A binder for this site has to cover exposed nonpolar side chains, mostly leucines and prolines, while accommodating a glutamate, an arginine and polar backbone groups among them. Burying hydrocarbon is generally favorable, but stripping water from a polar group carries a cost. The site belongs to a Deinococcus response regulator with a CheY-like receiver domain and a winged-helix DNA-binding domain.

Target sequence: MPPLGRVLVVDDEPQLLELLCLTLQINGYAVDAAPDGPRALALARTHTFDVAILDVVMSPWSGFDTAERLRELPQSPRILFLTGLHDQASTERGLELGEAYLTKPFRPAELLARLRAITAPSPDRSGRA

Starting design, a 74-residue minibinder: SEELRRKLSSHVAYLIDLFERGEMTRDEFEEDLRIIFRYYIEKNPDEPFDFEVEGKNYRVEITPDGDVRIYPIN

Predicted starting complex, target first:
């Protein structure tokens, strides 16, 4: 059975990354994981992802820097941020770069609802280039 | 396997912590538990999983029709 979508998860906390991957896999997504932006970009150059889930506070690249680089790809993923950084400026920056900005701690049900909204076929999103 | 059970125990502990800090309702907690235990059941259909929250013990099992069941034990 084909996956609902292919998701790239980027977070430098190994236990959280594992939990995110398990949650997505059991809910029908194909998942690849990266601990940082450079490895995320390397994966996205060799695989097409429908969505990238990015932490913001990472090094050497922040999630915002990572999102900017991912968006330059020919078949760029849609961006969902999942982060502990919740101030207004960060949230506004995230929504300029991505579809959603969720705060940690993550809830499986909330994350999955946002993924379904991003990956569902929708006429109201067909006008975006 | 013991690695899968350890990972699920970590995930359950994460959700318990959120619930006990008041960051999710009981309905949200139960929903999220069912999501993660569906994965466990698919990999280990004959191995029940026990956990403790708010001083009470619970067991997770699969029903004969494939549903995830969570119930208290003493």
């Amino acid at each position: 059975m084909p996956p609902l979508g292919r998701v790239l998860v980027v977070d430098d906390e190994p236990q959280l990354l594992e939990l995110l991957c398990l949650t997505l896999q059991i809910n029908g997504y194909a998942v690849d994981a990266a601990p940082d932006g450079p490895r995320a970009l390397a994966l996205a150059r060799t695989h097409t992802f429908d969505v990238a889930i990015l932490d913001v506070v990472m090094s050497p690249w922040s999630g915002f820097d990572t999102a900017e680089r991912l968006r330059e790809l020919p078949q760029s993923p849609r961006i969902l941020f999942l982060t502990g950084l919740h101030d207004q400026a960060s949230t506004e920056r995230g929504l300029e770069l991505g579809e959603a900005y969720l705060t940690k701690p993550f809830r499986p049900a909330e994350l999955l609802a946002r993924l379904r909204a991003i990956t569902a076929p929708s006429p109201d999103r067909s006008g975006r280039a | 396997s013991e690695e899968l059970r350890r990972k699920l125990s970590s995930h359950v502990a994460y959700l318990i912590d959120l619930f006990e800090r008041g960051e999710m309702t009981r309905d949200e907690f139960e929903e999220d538990l069912r999501i993660i235990f569906r994965y466990y059941i698919e990999k280990n259909p004959d191995e029940p999983f026990d956990f403790e929250v708010e001083g009470k013990n619970y067991r997770v099992e699969i029903t004969p029709d494939g549903d995830v069941r969570i119930y208290p034990i003493n």

All structures and mutation effects described here came from computational prediction, not from measurement. The binder faced the target with its first two helices and the loop between them. Each variant was compared with the parent, meaning the best design up to that point.

## Variant 1: position 15

Leu15→Met decreased predicted affinity. In the first helix, the binder's Leu15 only grazed target Pro108. The methionine variant could not be placed reliably on the target, so its contacts were unknown, and the old contact was too light to explain the loss.

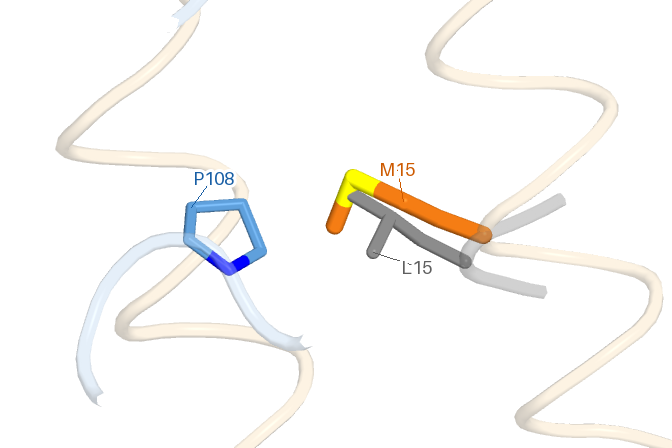
Leu15→Met near target Pro108, with the old side chain in gray, the new one in orange and target residues in blue. Only one of the repeated predictions is pictured each time, with dashes for its possible hydrogen bonds; only those that persist from model to model count as bonds in the text.

## Variant 2: position 28

Predicted affinity fell with Glu28→Lys. The glutamate, in the binder's second helix, had rested against target Arg107 and formed a salt bridge with it. No dependable complex emerged with lysine, probably because an attraction had been replaced by two neighboring positive charges.

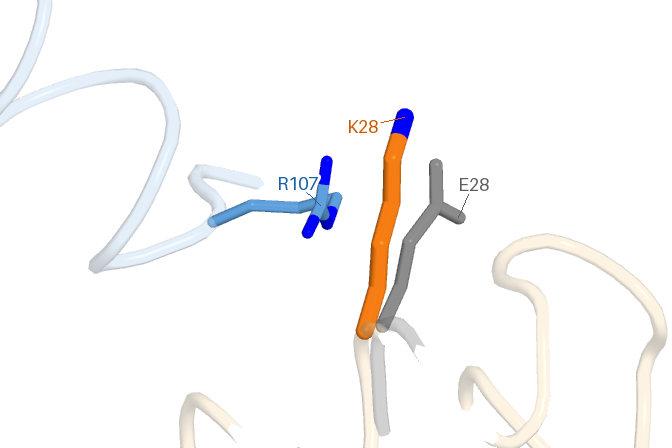
Glu28→Lys beside target Arg107, with the variant laid onto the parent's pose.

## Variant 3: position 14

Tyr14→Ile lowered predicted affinity. From the first helix, the tyrosine had lain against target Pro105 and Phe106 and hydrogen-bonded to the Phe106 backbone. Isoleucine is shorter and has neither ring nor hydroxyl, which may be why the binding mode became uncertain.

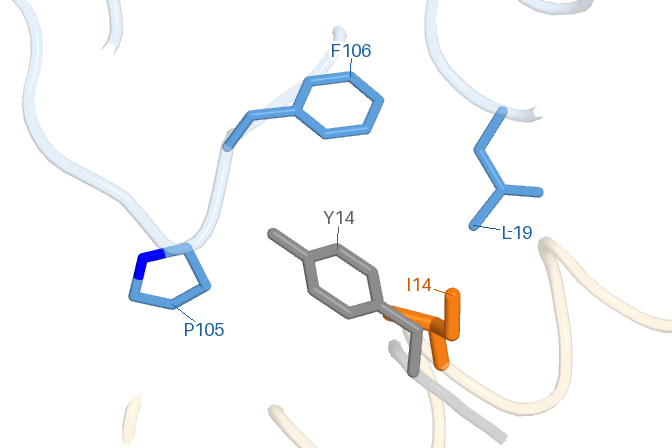
Tyr14→Ile with target Leu19, Pro105 and Phe106.

## Variant 4: position 32

With Asp32→Tyr, predicted affinity decreased. This second-helix aspartate had paired with target Arg107, touched Pro108 and accepted a hydrogen bond from the Ala109 backbone. The variant had no well-defined placement, suggesting that a bulky neutral ring could not stand in for a compact carboxylate.

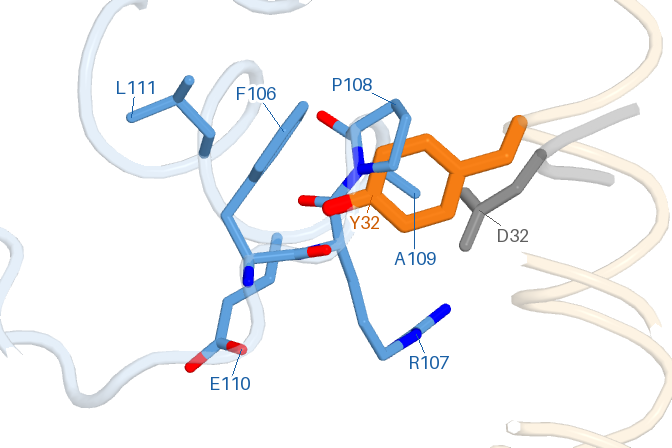
Asp32→Tyr laid onto the parent's pose, near target Arg107, Pro108 and Ala109.

## Variant 5: position 15

Leu15→Phe reduced predicted affinity. The leucine's light contact with target Pro108 gave way to an unresolved interface. Since both flexible methionine and aromatic phenylalanine fared worse, leucine's shape may have mattered, perhaps for packing within the binder.

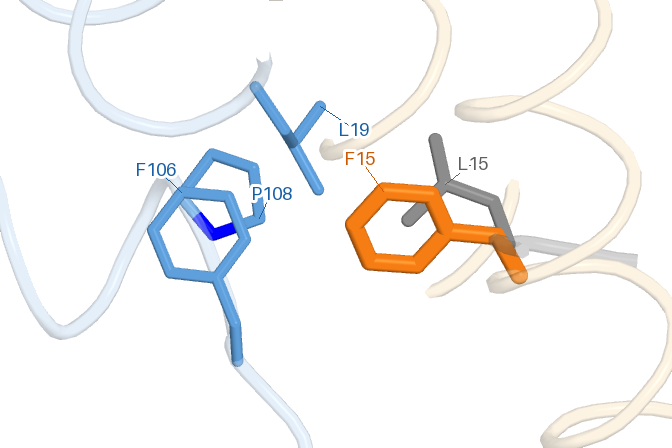
Leu15→Phe with target Leu19, Phe106 and Pro108.

## Variant 6: positions 7, 14, 23 and 35

Together, Lys7→Arg/Tyr14→Phe/Glu23→Arg/Ile35→Leu decreased predicted affinity. In the parent, Lys7 formed a salt bridge with target Glu18, Glu23 brushed target Pro105, and Ile35 nestled against target Pro108, Ala109 and Leu112. Phenylalanine lacks the hydroxyl with which Tyr14 could bond to the target backbone, a plausible cost. However, the new contacts were uncertain, and no single mutation could be blamed.

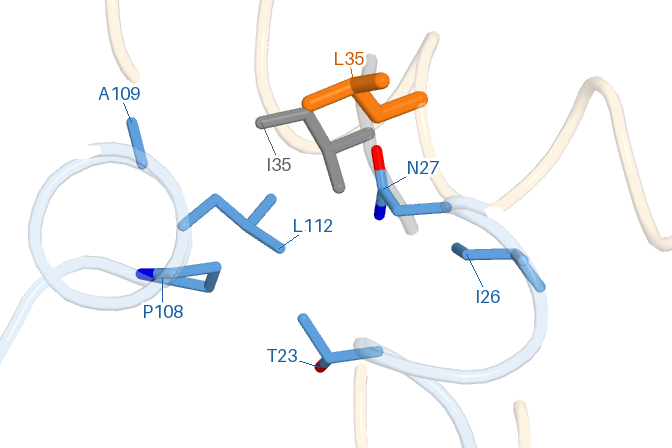
Ile35→Leu with target residues including Ile26, Pro108, Ala109 and Leu112.

## Variant 7: position 28

Glu28→Tyr brought a drop in predicted affinity. The salt bridge to target Arg107 was no longer possible, and no convincing arrangement replaced it. Aromatic rings can stack on arginine, but this result and the lysine result both pointed to a preference for negative charge.

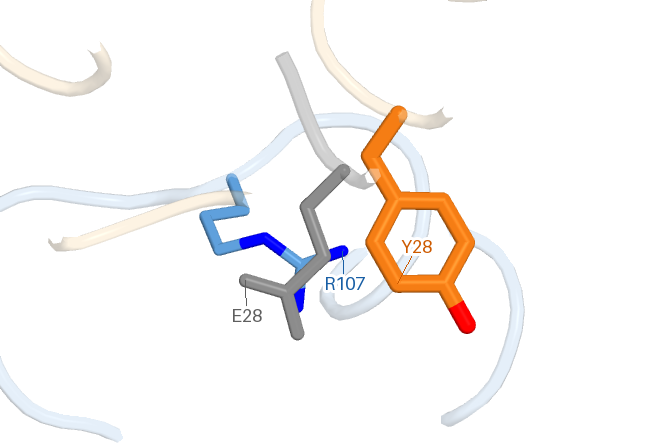
Glu28→Tyr beside target Arg107.

## Variant 8: positions 23, 28, 36 and 39

Predicted affinity declined with Glu23→Arg/Glu28→Leu/Ile36→Tyr/Tyr39→Met. The binder's Glu23 and Ile36 had made only marginal contacts, while Tyr39 leaned on target Ile26 and Glu28 paired with target Arg107. The variant's position on the target was unclear. Losing the acid at 28 fitted the earlier pattern, though the other mutations may have contributed.

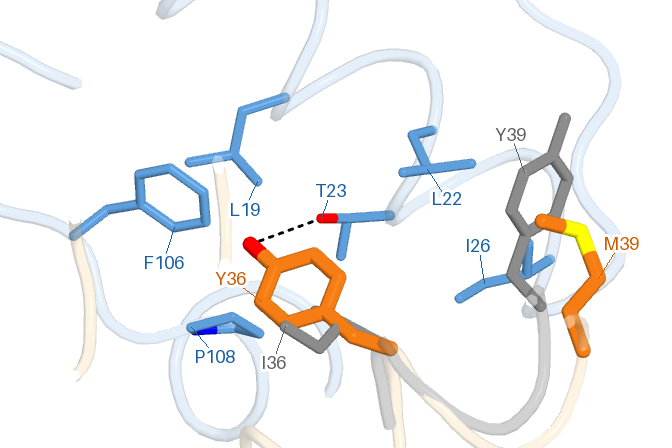
Ile36→Tyr/Tyr39→Met with target residues including Leu22, Ile26 and Pro108.

## Variant 9: positions 7, 14, 18 and 28

Lys7→Tyr/Tyr14→Asp/Leu18→Gln/Glu28→His decreased predicted affinity. The set removed salt-bridge partners of target Glu18 and Arg107, and put polar side chains where the binder's Tyr14 and Leu18 had covered target Pro105. Any of these could have accounted for the lack of a credible complex. The starting design remained the parent.

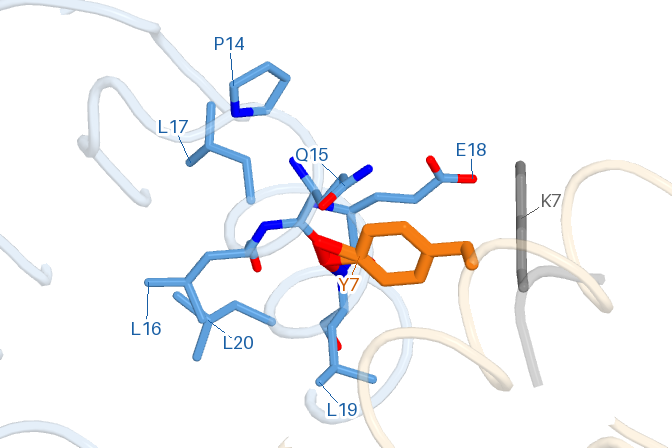
Lys7→Tyr near target Gln15, Glu18 and Leu19.

## Variant 10: position 11

His11→Met increased predicted affinity greatly. Histidine, in the first helix, had contacted target Leu19, and methionine kept that contact while also reaching target Pro108. A flexible nonpolar chain probably suited the space between these hydrophobic residues better than a polar ring did. The binder's Arg6 also gained a salt bridge with target Glu18, and this variant became the parent.

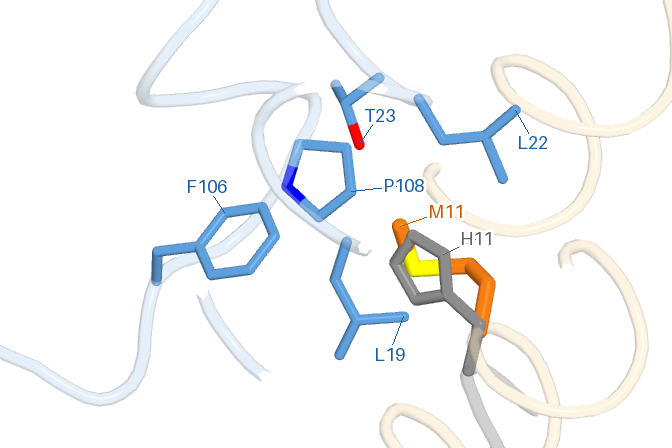
His11→Met with target residues including Leu19, Phe106 and Pro108.

## Variant 11: position 32

On the new parent, Asp32→Tyr caused a large decrease in predicted affinity. The tyrosine packed against target Leu19, Phe106 and Pro108 and bonded to the Phe106 backbone, but the aspartate's links to target Arg107 and Ala109 were gone.

The binder also shifted. Its Tyr14 traded the hydrogen bond to target Phe106 for one to target Glu13, and its Arg6 parted from target Glu18. The new contacts apparently could not repay the loss of the original arrangement.

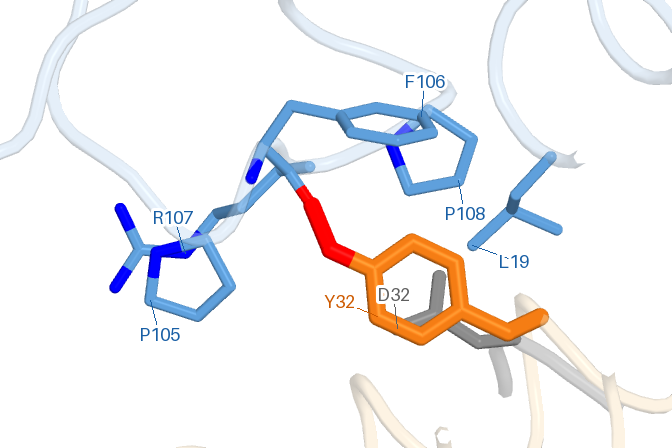
Asp32→Tyr near target Leu19, Phe106, Arg107 and Pro108, with the parent laid onto the new pose.

## Variant 12: position 14

Predicted affinity fell sharply with Tyr14→Gln. In this parent, the tyrosine touched target Leu19 and Phe106 and bonded to the latter's backbone, whereas glutamine yielded no trustworthy geometry. An amide can form hydrogen bonds, so the ring's reach and nonpolar surface probably mattered too.

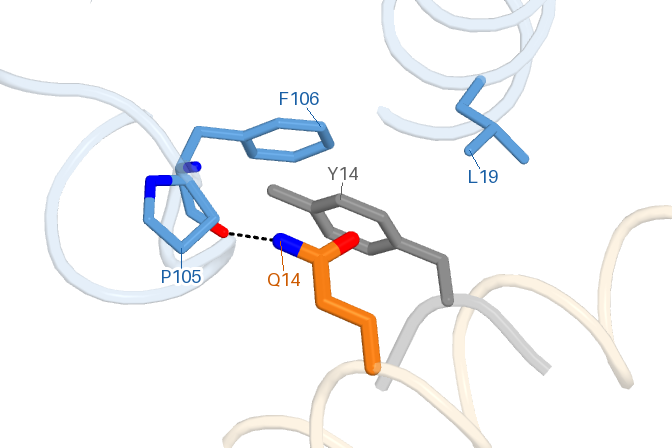
Tyr14→Gln with target Leu19, Pro105 and Phe106.

## Variant 13: position 40

Tyr40→Glu raised predicted affinity and was carried forward. Neither residue at this second-helix position contacted the target consistently. Elsewhere, the binder's Leu8 gained contact with target Leu22, and its Ile35 with target Pro108. The effect may have been indirect, through a small adjustment in how the helices sat.

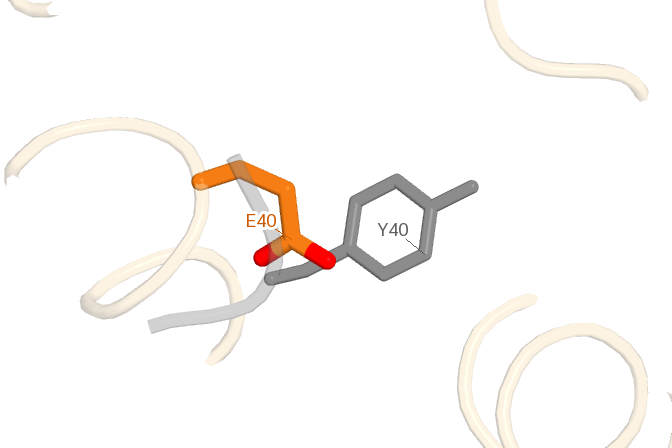
Tyr40→Glu, with no target residue close enough to be drawn.

## Variant 14: positions 10, 18, 39 and 67

Ser10→Asn/Leu18→Met/Tyr39→Pro/Asp67→Thr increased predicted affinity, and all four mutations passed into the parent. In the first helix, Met18 kept leucine's contact with target Pro105 and added Phe106. The binder's Pro39 still touched target Ile26 but lacked the tyrosine's hydrogen bond to its backbone.

Position 10 stayed at the fringe of target Glu18 and Leu19, and position 67, in a strand, made no lasting contact. The binder's Glu23 settled against target Pro105, while its Glu3 approached the like charge of target Glu18. Wider nonpolar coverage by Met18 could explain the gain, but no variant isolated it.

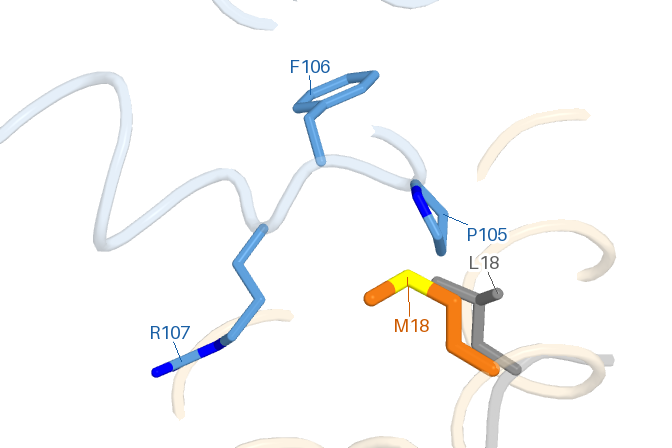
Leu18→Met with target Pro105, Phe106 and Arg107.

## Variant 15: position 69

Arg69→Lys left predicted affinity essentially unchanged. This strand position kept its positive charge and engaged the target steadily in neither form, so the interface had little reason to respond. The parent retained arginine.

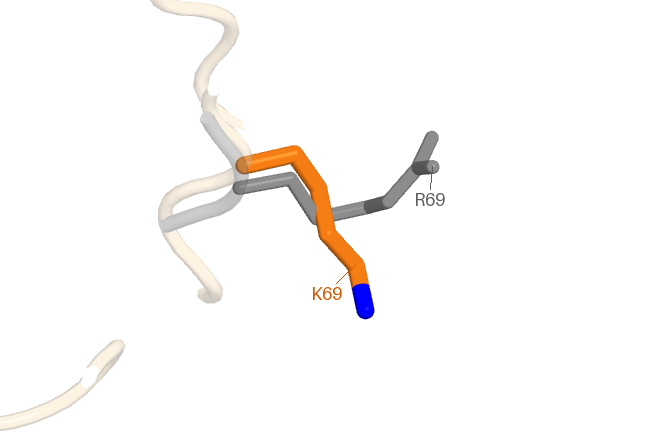
Arg69→Lys, with no target residue near enough to show.

## Variant 16: position 28

Predicted affinity held about level with Glu28→Asp, which was not adopted. Aspartate preserved the packing and salt bridge with target Arg107, though a backbone hydrogen bond to it disappeared. The binder's Glu23 also left target Pro105, and its Glu3 moved away from target Glu18. Set beside the lysine and tyrosine variants of the starting design, this suggested that charge mattered more than length.

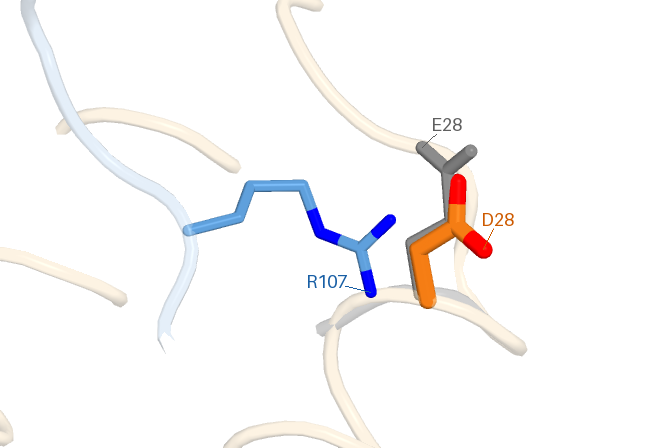
Glu28→Asp beside target Arg107.

## Variant 17: position 32

Asp32→Pro decreased predicted affinity steeply. Proline could offer neither the salt bridge to target Arg107 nor the side-chain hydrogen bond to the Ala109 backbone, and no clear binding mode remained. It may also have distorted the second helix.

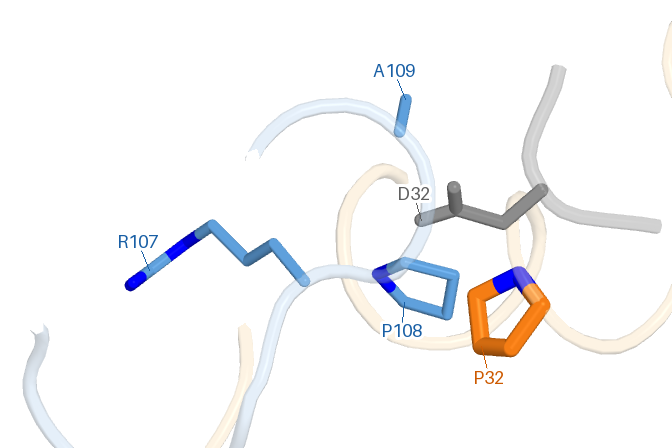
Asp32→Pro with target Arg107, Pro108 and Ala109.

## What the target asked of a binder

The best design was variant 14, carrying Ser10→Asn/His11→Met/Leu18→Met/Tyr39→Pro/Tyr40→Glu/Asp67→Thr. Its interface was modelled with confidence, and its predicted affinity was far above that of the start.

Final sequence: SEELRRKLSNMVAYLIDMFERGEMTRDEFEEDLRIIFRPEIEKNPDEPFDFEVEGKNYRVEITPDGTVRIYPIN

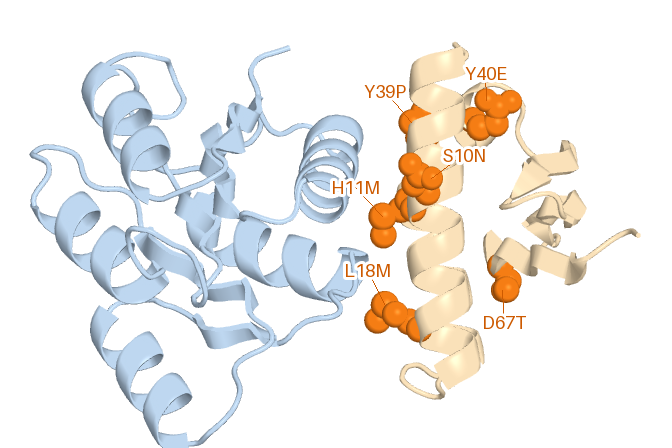
The final complex, with the target in pale blue, the binder in pale orange and side chains that differ from the start as orange spheres.

The predictions favored a largely nonpolar first-helix face over target Leu19, Pro105, Phe106 and Pro108. Methionine at binder position 11 gave the clearest gain. Position 14 did best with tyrosine, which combined ring packing with a bond to the target backbone, and position 15 with leucine. Methionine at 18 was supported only as part of a group.

On the second helix, the predictions favored acids facing target Arg107: glutamate or aspartate at 28, and aspartate at 32, where it also bonded to the target's Ala109 backbone. The binder's Ile35 covered the adjoining nonpolar surface, though it was never varied alone, and Glu40 appeared to help indirectly.

The changes to avoid, by these predictions, were removing the negative charge at 28 or 32, giving up the tyrosine at 14, and exchanging Leu15 for methionine or phenylalanine.